The antibody Fv covered a largely helical face of an Lrp/AsnC family transcriptional regulator from Thermoprotei, together with neighbouring loops and strands. This surface combined exposed phenylalanines and leucines with acidic and basic side chains.

Target sequence: MKELLKDEAEIKRRLCEGLTGPTLSLVLDRRLVDIEAVRKVILKYEVGNLIDSRLLPLKGEAEQSFVLVIRLKEKECVASCDEKCGSRDTMCFGDCFFECLSSIRDEVESKLCR

Starting Fv: VH: QVQLQESGPGLVKPSETLSLTCTVSGGSVTRAFFDWGWIRQPPGKGLEWIGSINDRGRTNYNPSLKSRVTISVDTSKNQFSLKMNSMTAADTAVYYCARFHQGFPGLLRRFPELLNHYWGQGTLVTVSS VL: QSALTQPPSVSGAPGQRVAISCTGSSANINPEYPVHWYQQLPRTAPKLLIYGNDKRPSGVPDRFSGSQSGTSASLVITGLQPEDEADYFCQSYDVITNSWVFGTGTKVTVL

The predicted pose of the binder on its target:
């Protein structure tokens, strides 16, 4: 029997704290957390379109390990702010990008932190 | 240009609480997605991150210092502050405030200058009776 | 919690190339979070020299360059100048401890 974290409430809490915290990301070691349980929480709370996830290989002393890195999805903000501001207006792009990403963070907060 | 300036006492007695304030100009502590941090450097030694606070008031602290550190923000004064309890001689250091970015690959490729880190000038805090 | 490892010192004559390594772990030097570099003159605040692994802020000469590969990063100074004599240190973010981490520092001496 695996003793991986599968508890929905704890996974939800970690997603909330990570994605709305200073790093806007959550890092989960797959040796300690059931990745499929994480994906089920992402689906249930409908935040899949607001985030990106990636497995990152981490080298350990005895064996190679992986972590799941989950971050706010910035690519949509880049695309919409390119359209709004064009390619050369740094101030417009900066204000647009951070406002866009703040809106994504607010939506994540409303879905995961209540 | 964002500028940061530390203020507070340069001398603290053992067992007392250090209180420092960082005043931000040319930018806002409410600007989303930056870490507003405190770092210290004992004389002749390396840099140690103490902790950070973001635009939403969420904090993250160095685990070795967490039990005695509080960082807060005052948006009306555009300031953020450090309190560190139970000071000892080992806490004598130059204390810096700083702004760090959180890393955005898309923004880094387009406008990397928006993600510059800024540091205050530093203030020496001596813990002595 | 842990520091990034740098050589304590490197030296070179004017015009030469020096390289400073910054070695960590997969938790703090990886493709997800970039490495930053600072120059620190005596009794002054650190000055940002390289950010995002390899980007230079305005006003930093192009003889400074950075790179990251595996669990290591490198700062290279070409055409070494007397004013480059300073302490240099790297900075990264540790994804396990959720902490900013600094390198141990390297004193560059110009001969």

All structures and effects were computed, not measured experimentally. Numbering is sequential along each chain; antibody residues are marked heavy or light, and unmarked residues belong to the target. Each mutant was built on and compared with the template, the best design up to that point.

## Mutant 1

Binding-wise, heavy Phe33Leu + heavy Asp55Leu + heavy Leu107Met + light Asn30Ser was predicted to be severely impaired. No reliable complex could be modelled. In the template, heavy Phe33 lay against Leu24, Phe98 and Leu101, heavy Asp55 paired with Arg105, heavy Leu107 met Phe93, Phe97 and Phe98, and light Asn30 touched Leu56. Shrinking the ring and removing the charge were plausible, untested causes.

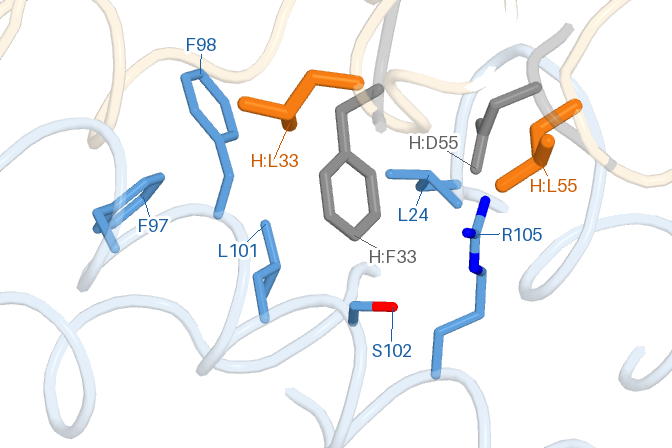
Heavy Phe33Leu + Asp55Leu, superposed on the template pose near Leu24, Phe98, Leu101 and Arg105, with old side chains gray, new ones orange and target residues blue. Only one of the repeated predictions is pictured each time, with dashes for its possible hydrogen bonds; the description keeps to bonds found in a majority of the models.

## Mutant 2

Heavy Asn54Ser + light Tyr33Phe was modelled as a probably better binder and became the template. Heavy Ser54, in CDR-H2, kept the contact with Pro22. Light Phe33, in CDR-L1, lacked the hydroxyl to hydrogen-bond with Ser25 and only grazed Ser25, Val69 and Arg71. Heavy Arg58 also lost its salt bridge to Glu109, so the contacts did not explain the gain.

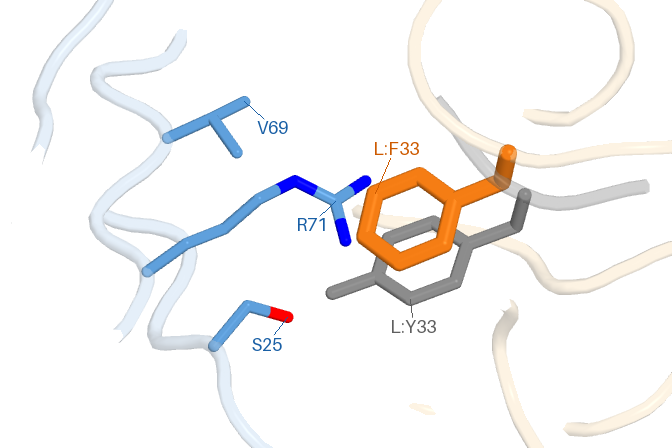
Light Tyr33Phe beside Ser25, Val69 and Arg71.

## Mutant 3

Under heavy Asp35Leu + light Tyr93Phe, the predicted interface became neither stronger nor weaker, and the template was kept. Heavy residue 35 still rested on Pro22 and light residue 93 on Thr23, suggesting that this loop contact needed neither the carboxylate nor the hydroxyl.

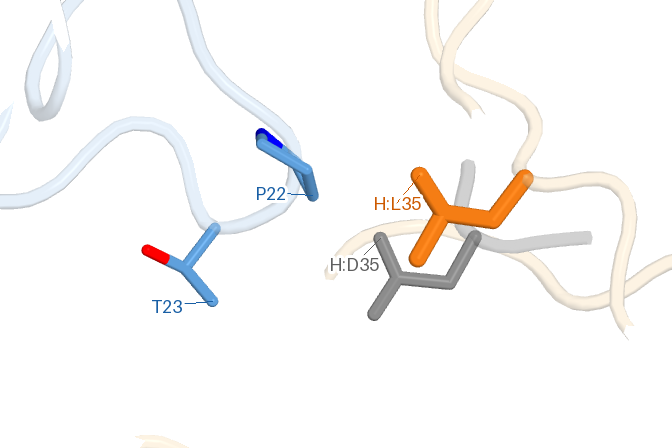
Heavy Asp35Leu beside Pro22 and Thr23.

## Mutant 4

Predicted binding was impaired in the heavy Asp35His + heavy Arg56Lys + heavy Leu107Phe + light Ser26Arg mutant. Heavy His35 gained a hydrogen bond to the Pro22 backbone, heavy Lys56 kept the salt bridges to Asp106 and Glu109, and heavy Phe107 kept its three phenylalanine partners. However, light Arg26 lost serine's hydrogen bond to the Lys59 backbone, heavy Phe34 left Phe98, and heavy Glu113 left Thr90. These losses may have outweighed the gains.

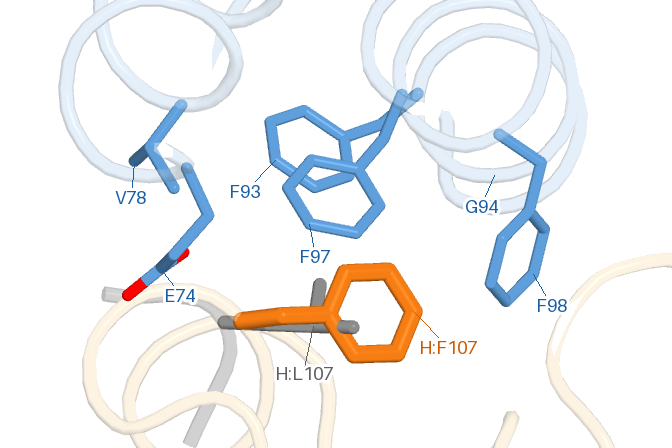
Heavy Leu107Phe beside Phe93, Phe97 and Phe98.

## Mutant 5

Heavy Arg56Asp + heavy Leu115Lys was computed to be a probably worse binder. Heavy Asp56 paired with Arg105, relieving a like-charge encounter but giving up the salt bridges to Asp106 and Glu109. Heavy Lys115 lost leucine's faint contact with Phe98. The pose shifted, and heavy Glu113 and Leu114 left Thr90. The two target acids may therefore have mattered more than the nearby arginine.

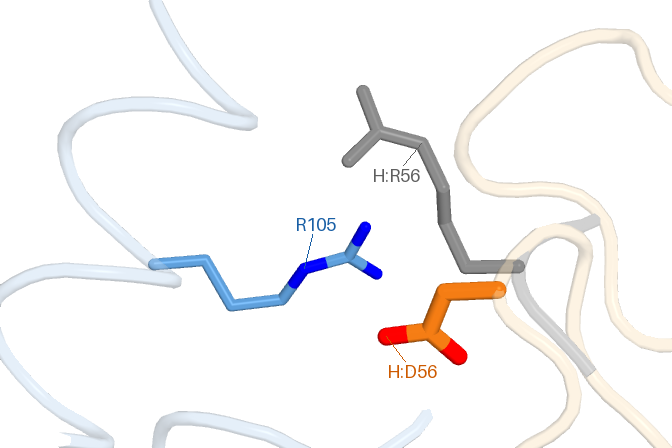
Heavy Arg56Asp beside Arg105, with the template superposed on the new pose.

## Mutant 6

With heavy Pro105Gly + heavy Leu114Val, both in CDR-H3, the interface was predicted to weaken. Heavy residue 105 only brushed Glu74 in either form, while the shorter heavy Val114 touched Phe98 instead of Thr90 and Gly94. Heavy Glu113 again lost Thr90, and heavy Gln102 lost Thr23. Reduced reach or a more flexible loop could have been responsible.

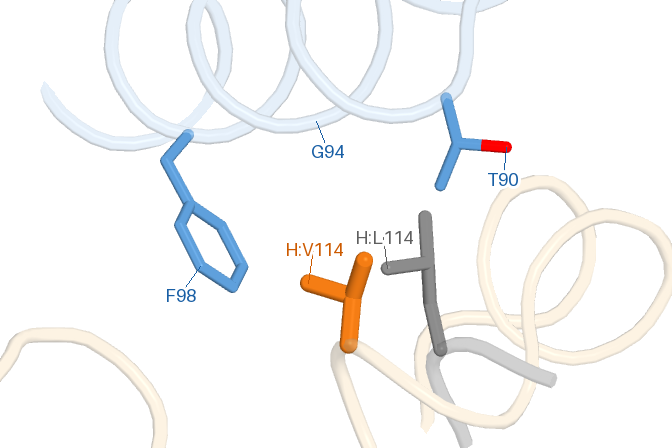
Heavy Leu114Val near Thr90, Gly94 and Phe98.

## Mutant 7

In binding terms, heavy Arg58Leu + light Tyr93Glu was predicted to be impaired. Heavy Leu58 lay against Gly21 and Pro22 but could not reproduce arginine's hydrogen bond to Thr20. Light Glu93 lost tyrosine's contact with Thr23, and light Glu32 lost a salt bridge to Arg71. Either substitution could have loosened the hold on this target loop.

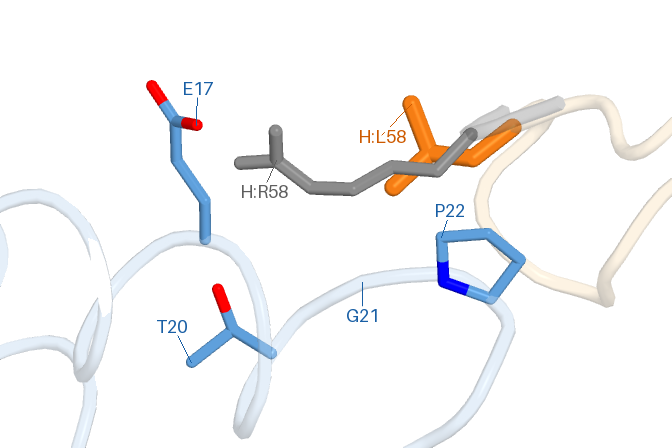
Heavy Arg58Leu beside Thr20, Gly21 and Pro22.

## Mutant 8

Modelling marked heavy Ala32Pro + heavy Gly106Glu as a probably better binder, and it became the template. Heavy Pro32, like alanine, only skimmed Phe98, Ser102 and Arg105. Heavy Glu106 kept glycine's backbone hydrogen bond to Glu74 and added packing against Glu74 and Lys75. Heavy Leu107 gained a backbone hydrogen bond to Glu74, and heavy Arg110 reached Val78, although heavy Arg56 lost Asp106 and heavy Phe104 lost Phe97. Better seating of CDR-H3 was a likely explanation, but proline may also have stiffened CDR-H1.

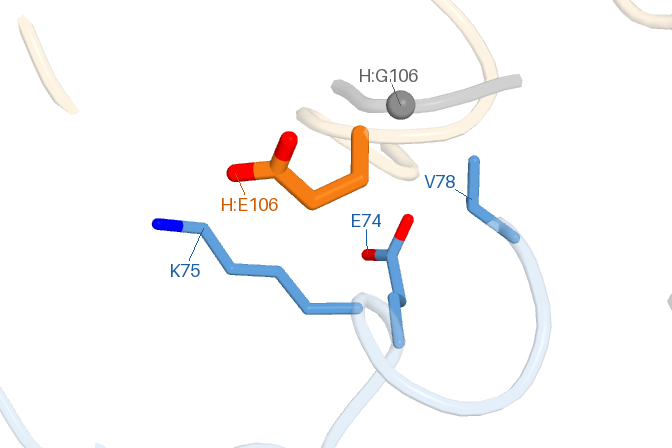
Heavy Gly106Glu beside Glu74, Lys75 and Val78.

## Mutant 9

Under heavy Arg31Leu + light Asn98His, predicted interface strength stayed about level, and the template was retained. Heavy Leu31 kept the packing on Phe98 but lost the salt bridge to Asp95, while light His98 lost a marginal contact with Thr23. Heavy Arg56 regained Asp106, so the Asp95 pairing was either dispensable or compensated.

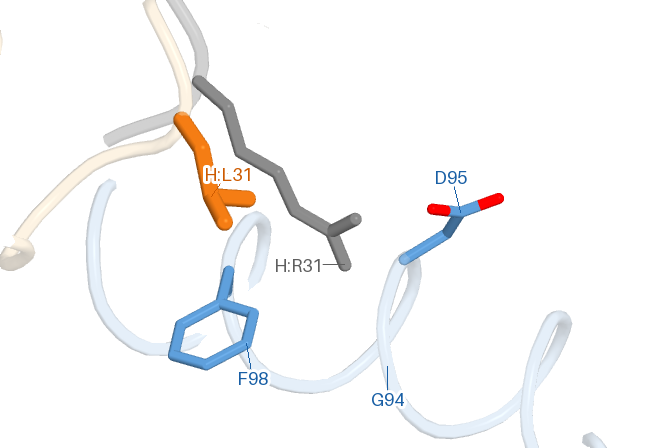
Heavy Arg31Leu beside Asp95 and Phe98.

## Mutant 10

The heavy Leu107Phe + heavy Leu114Ile mutant was impaired in predicted binding. Heavy Phe107 retained only Phe97, losing Phe93, Phe98 and the backbone hydrogen bond to Glu74. Heavy Ile114 lost Thr90 and Gly94. Both side chains stayed hydrophobic, which suggested that shape mattered along this helix.

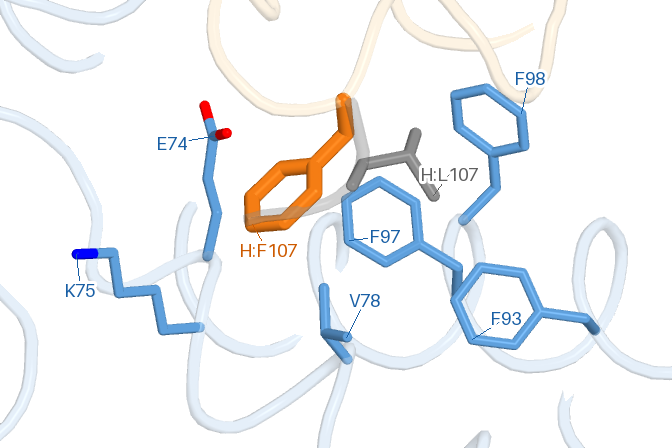
Heavy Leu107Phe near Glu74, Phe93, Phe97 and Phe98.

## Mutant 11

Heavy Arg31Lys + heavy Phe34Val + heavy Asp55Asn + heavy Leu114Phe was modelled as a much worse binder. The first three positions lost all stable target contact, including the salt bridges to Asp95 and Arg105 and the packing on Phe98. Heavy Phe114 kept Thr90 but not Gly94. Light Ser26 and Asn30 also left Leu58 and Leu56. The large decline probably reflected these combined losses.

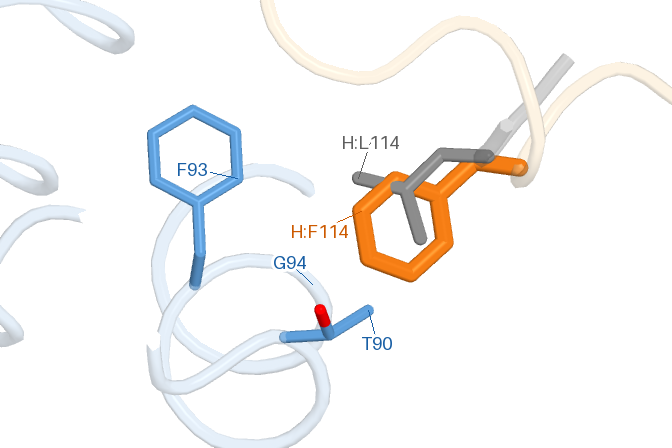
Heavy Leu114Phe near Thr90, Phe93 and Gly94.

## Mutant 12

Under heavy Pro105Arg + heavy Glu106His, the computed interface became weaker. Heavy His106 preserved glutamate's contacts with Glu74 and Lys75. Heavy Arg105 exchanged proline's packing on Arg71 for a backbone hydrogen bond to Glu74 and placed a positive charge near Arg54. Repulsion, lost loop rigidity or removal of the acid beside Lys75 may have contributed.

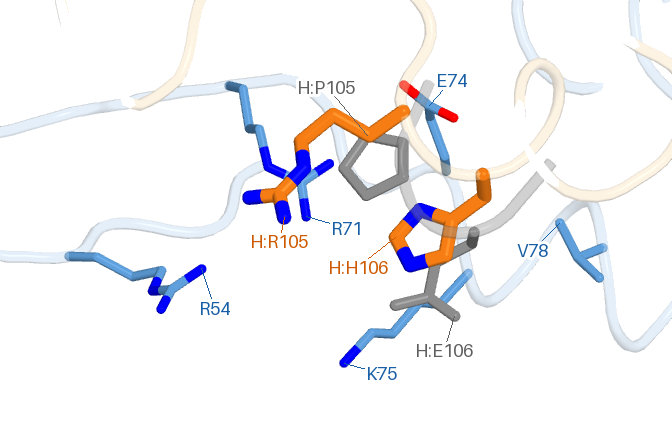
Heavy Pro105Arg + Glu106His near Arg54, Arg71, Glu74 and Lys75.

## Mutant 13

Binding-wise, heavy Leu107Phe + light Phe33Leu was predicted to be impaired. Heavy Phe107 kept leucine's contacts and added Gly94, but heavy Phe34, Arg110 and Leu114 lost Phe98, Val78 and Gly94, respectively. Light Leu33 moved from Val69 and Arg71 to Thr23 and Val27. Heavy Phe107 had now accompanied three predicted declines, possibly by displacing neighbours, although it was never tested alone.

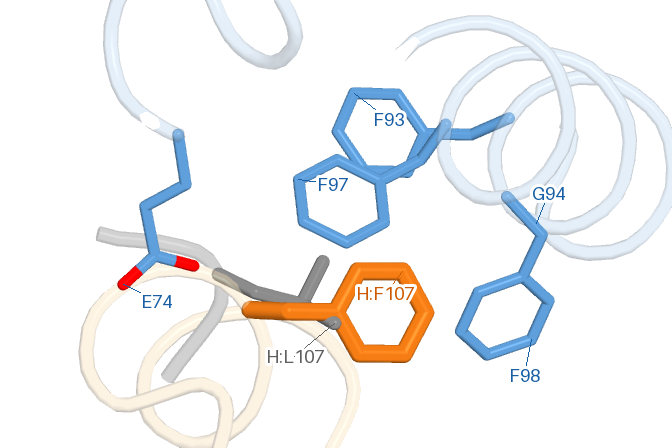
Heavy Leu107Phe beside Phe93, Gly94, Phe97 and Phe98.

## Mutant 14

Heavy Leu108Gln + heavy Phe111His + light Pro34Asp + light Asn98His was computed to be a probably better binder and became the template. Heavy His111 kept Phe93 but lost Thr90, and the other three new residues made no lasting target contact. Elsewhere, heavy Arg56 gained the Thr20 backbone and Asp106, and heavy Phe104 gained Leu24, while heavy Phe33 lost Phe98 and heavy Arg110 lost Phe93. The benefit was probably indirect and could not be assigned to one substitution.

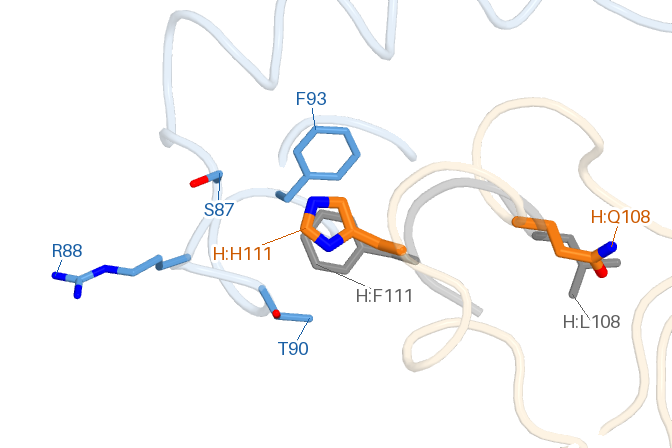
Heavy Phe111His + Leu108Gln near Thr90 and Phe93.

## Mutant 15

With heavy Phe33Ile + heavy Phe104Leu, the interface was expected to become weaker. Heavy Ile33 kept Leu24 and Leu101 and gained Phe98, but lost Leu72, Ser102 and Arg105. Heavy Leu104 kept Glu74 and Leu101 but lost Leu24, Phe97 and Phe98. The smaller side chains apparently covered this hydrophobic patch less completely than the rings.

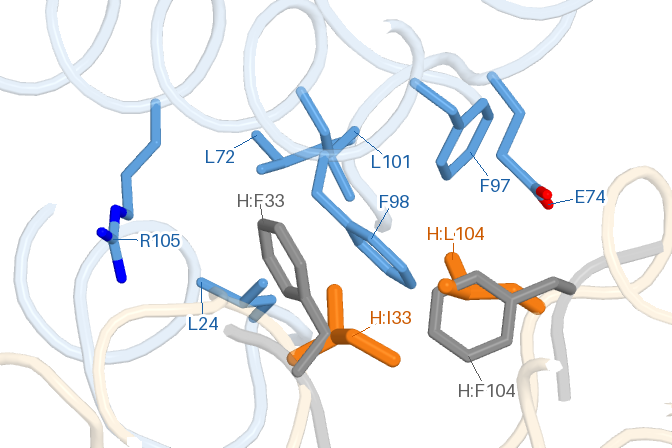
Heavy Phe33Ile + Phe104Leu near Leu24, Leu72, Phe97, Phe98 and Leu101.

## Final design and target preferences

Mutant 14 was the best design overall, with a confidently modelled interface and far better predicted binding than the starting Fv. It carried heavy Ala32Pro + Asn54Ser + Gly106Glu + Leu108Gln + Phe111His and light Tyr33Phe + Pro34Asp + Asn98His.

Final Fv: VH: QVQLQESGPGLVKPSETLSLTCTVSGGSVTRPFFDWGWIRQPPGKGLEWIGSISDRGRTNYNPSLKSRVTISVDTSKNQFSLKMNSMTAADTAVYYCARFHQGFPELQRRHPELLNHYWGQGTLVTVSS VL: QSALTQPPSVSGAPGQRVAISCTGSSANINPEFDVHWYQQLPRTAPKLLIYGNDKRPSGVPDRFSGSQSGTSASLVITGLQPEDEADYFCQSYDVITHSWVFGTGTKVTVL

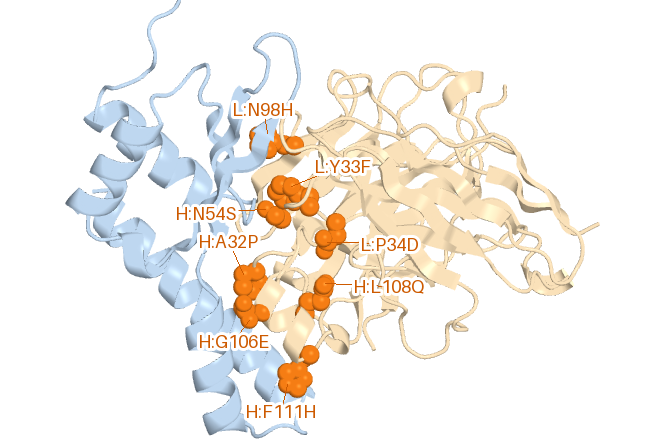
The final complex, with the target pale blue, the Fv pale orange and side chains differing from the start as orange spheres.

Because substitutions were always combined, preferences at single positions remained inferences. The predictions favored aromatic rings at heavy 33, 34 and 104 over the patch formed by Leu24, Phe97, Phe98 and Leu101, with leucines at heavy 107 and 114 along the helix bearing Thr90 and Phe93. Around this core, they favored an acid at heavy 55 facing Arg105, arginine at heavy 56 facing Asp106 and Glu109, and glutamate at heavy 106 beside Lys75, with CDR-H3 backbone hydrogen bonds to Glu74. The best design also retained heavy Arg110 with Asp82, heavy Glu113 with Thr90, light Ser26 with the Lys59 backbone, and light Glu32 with Arg54 and Arg71.

Heavy 31 and 35 tolerated leucine, and light 93 tolerated phenylalanine. The predictions disfavored combinations that shrank the core rings, reshaped either leucine, neutralized heavy 55, reversed the charge at heavy 56 or put a positive charge near Arg54.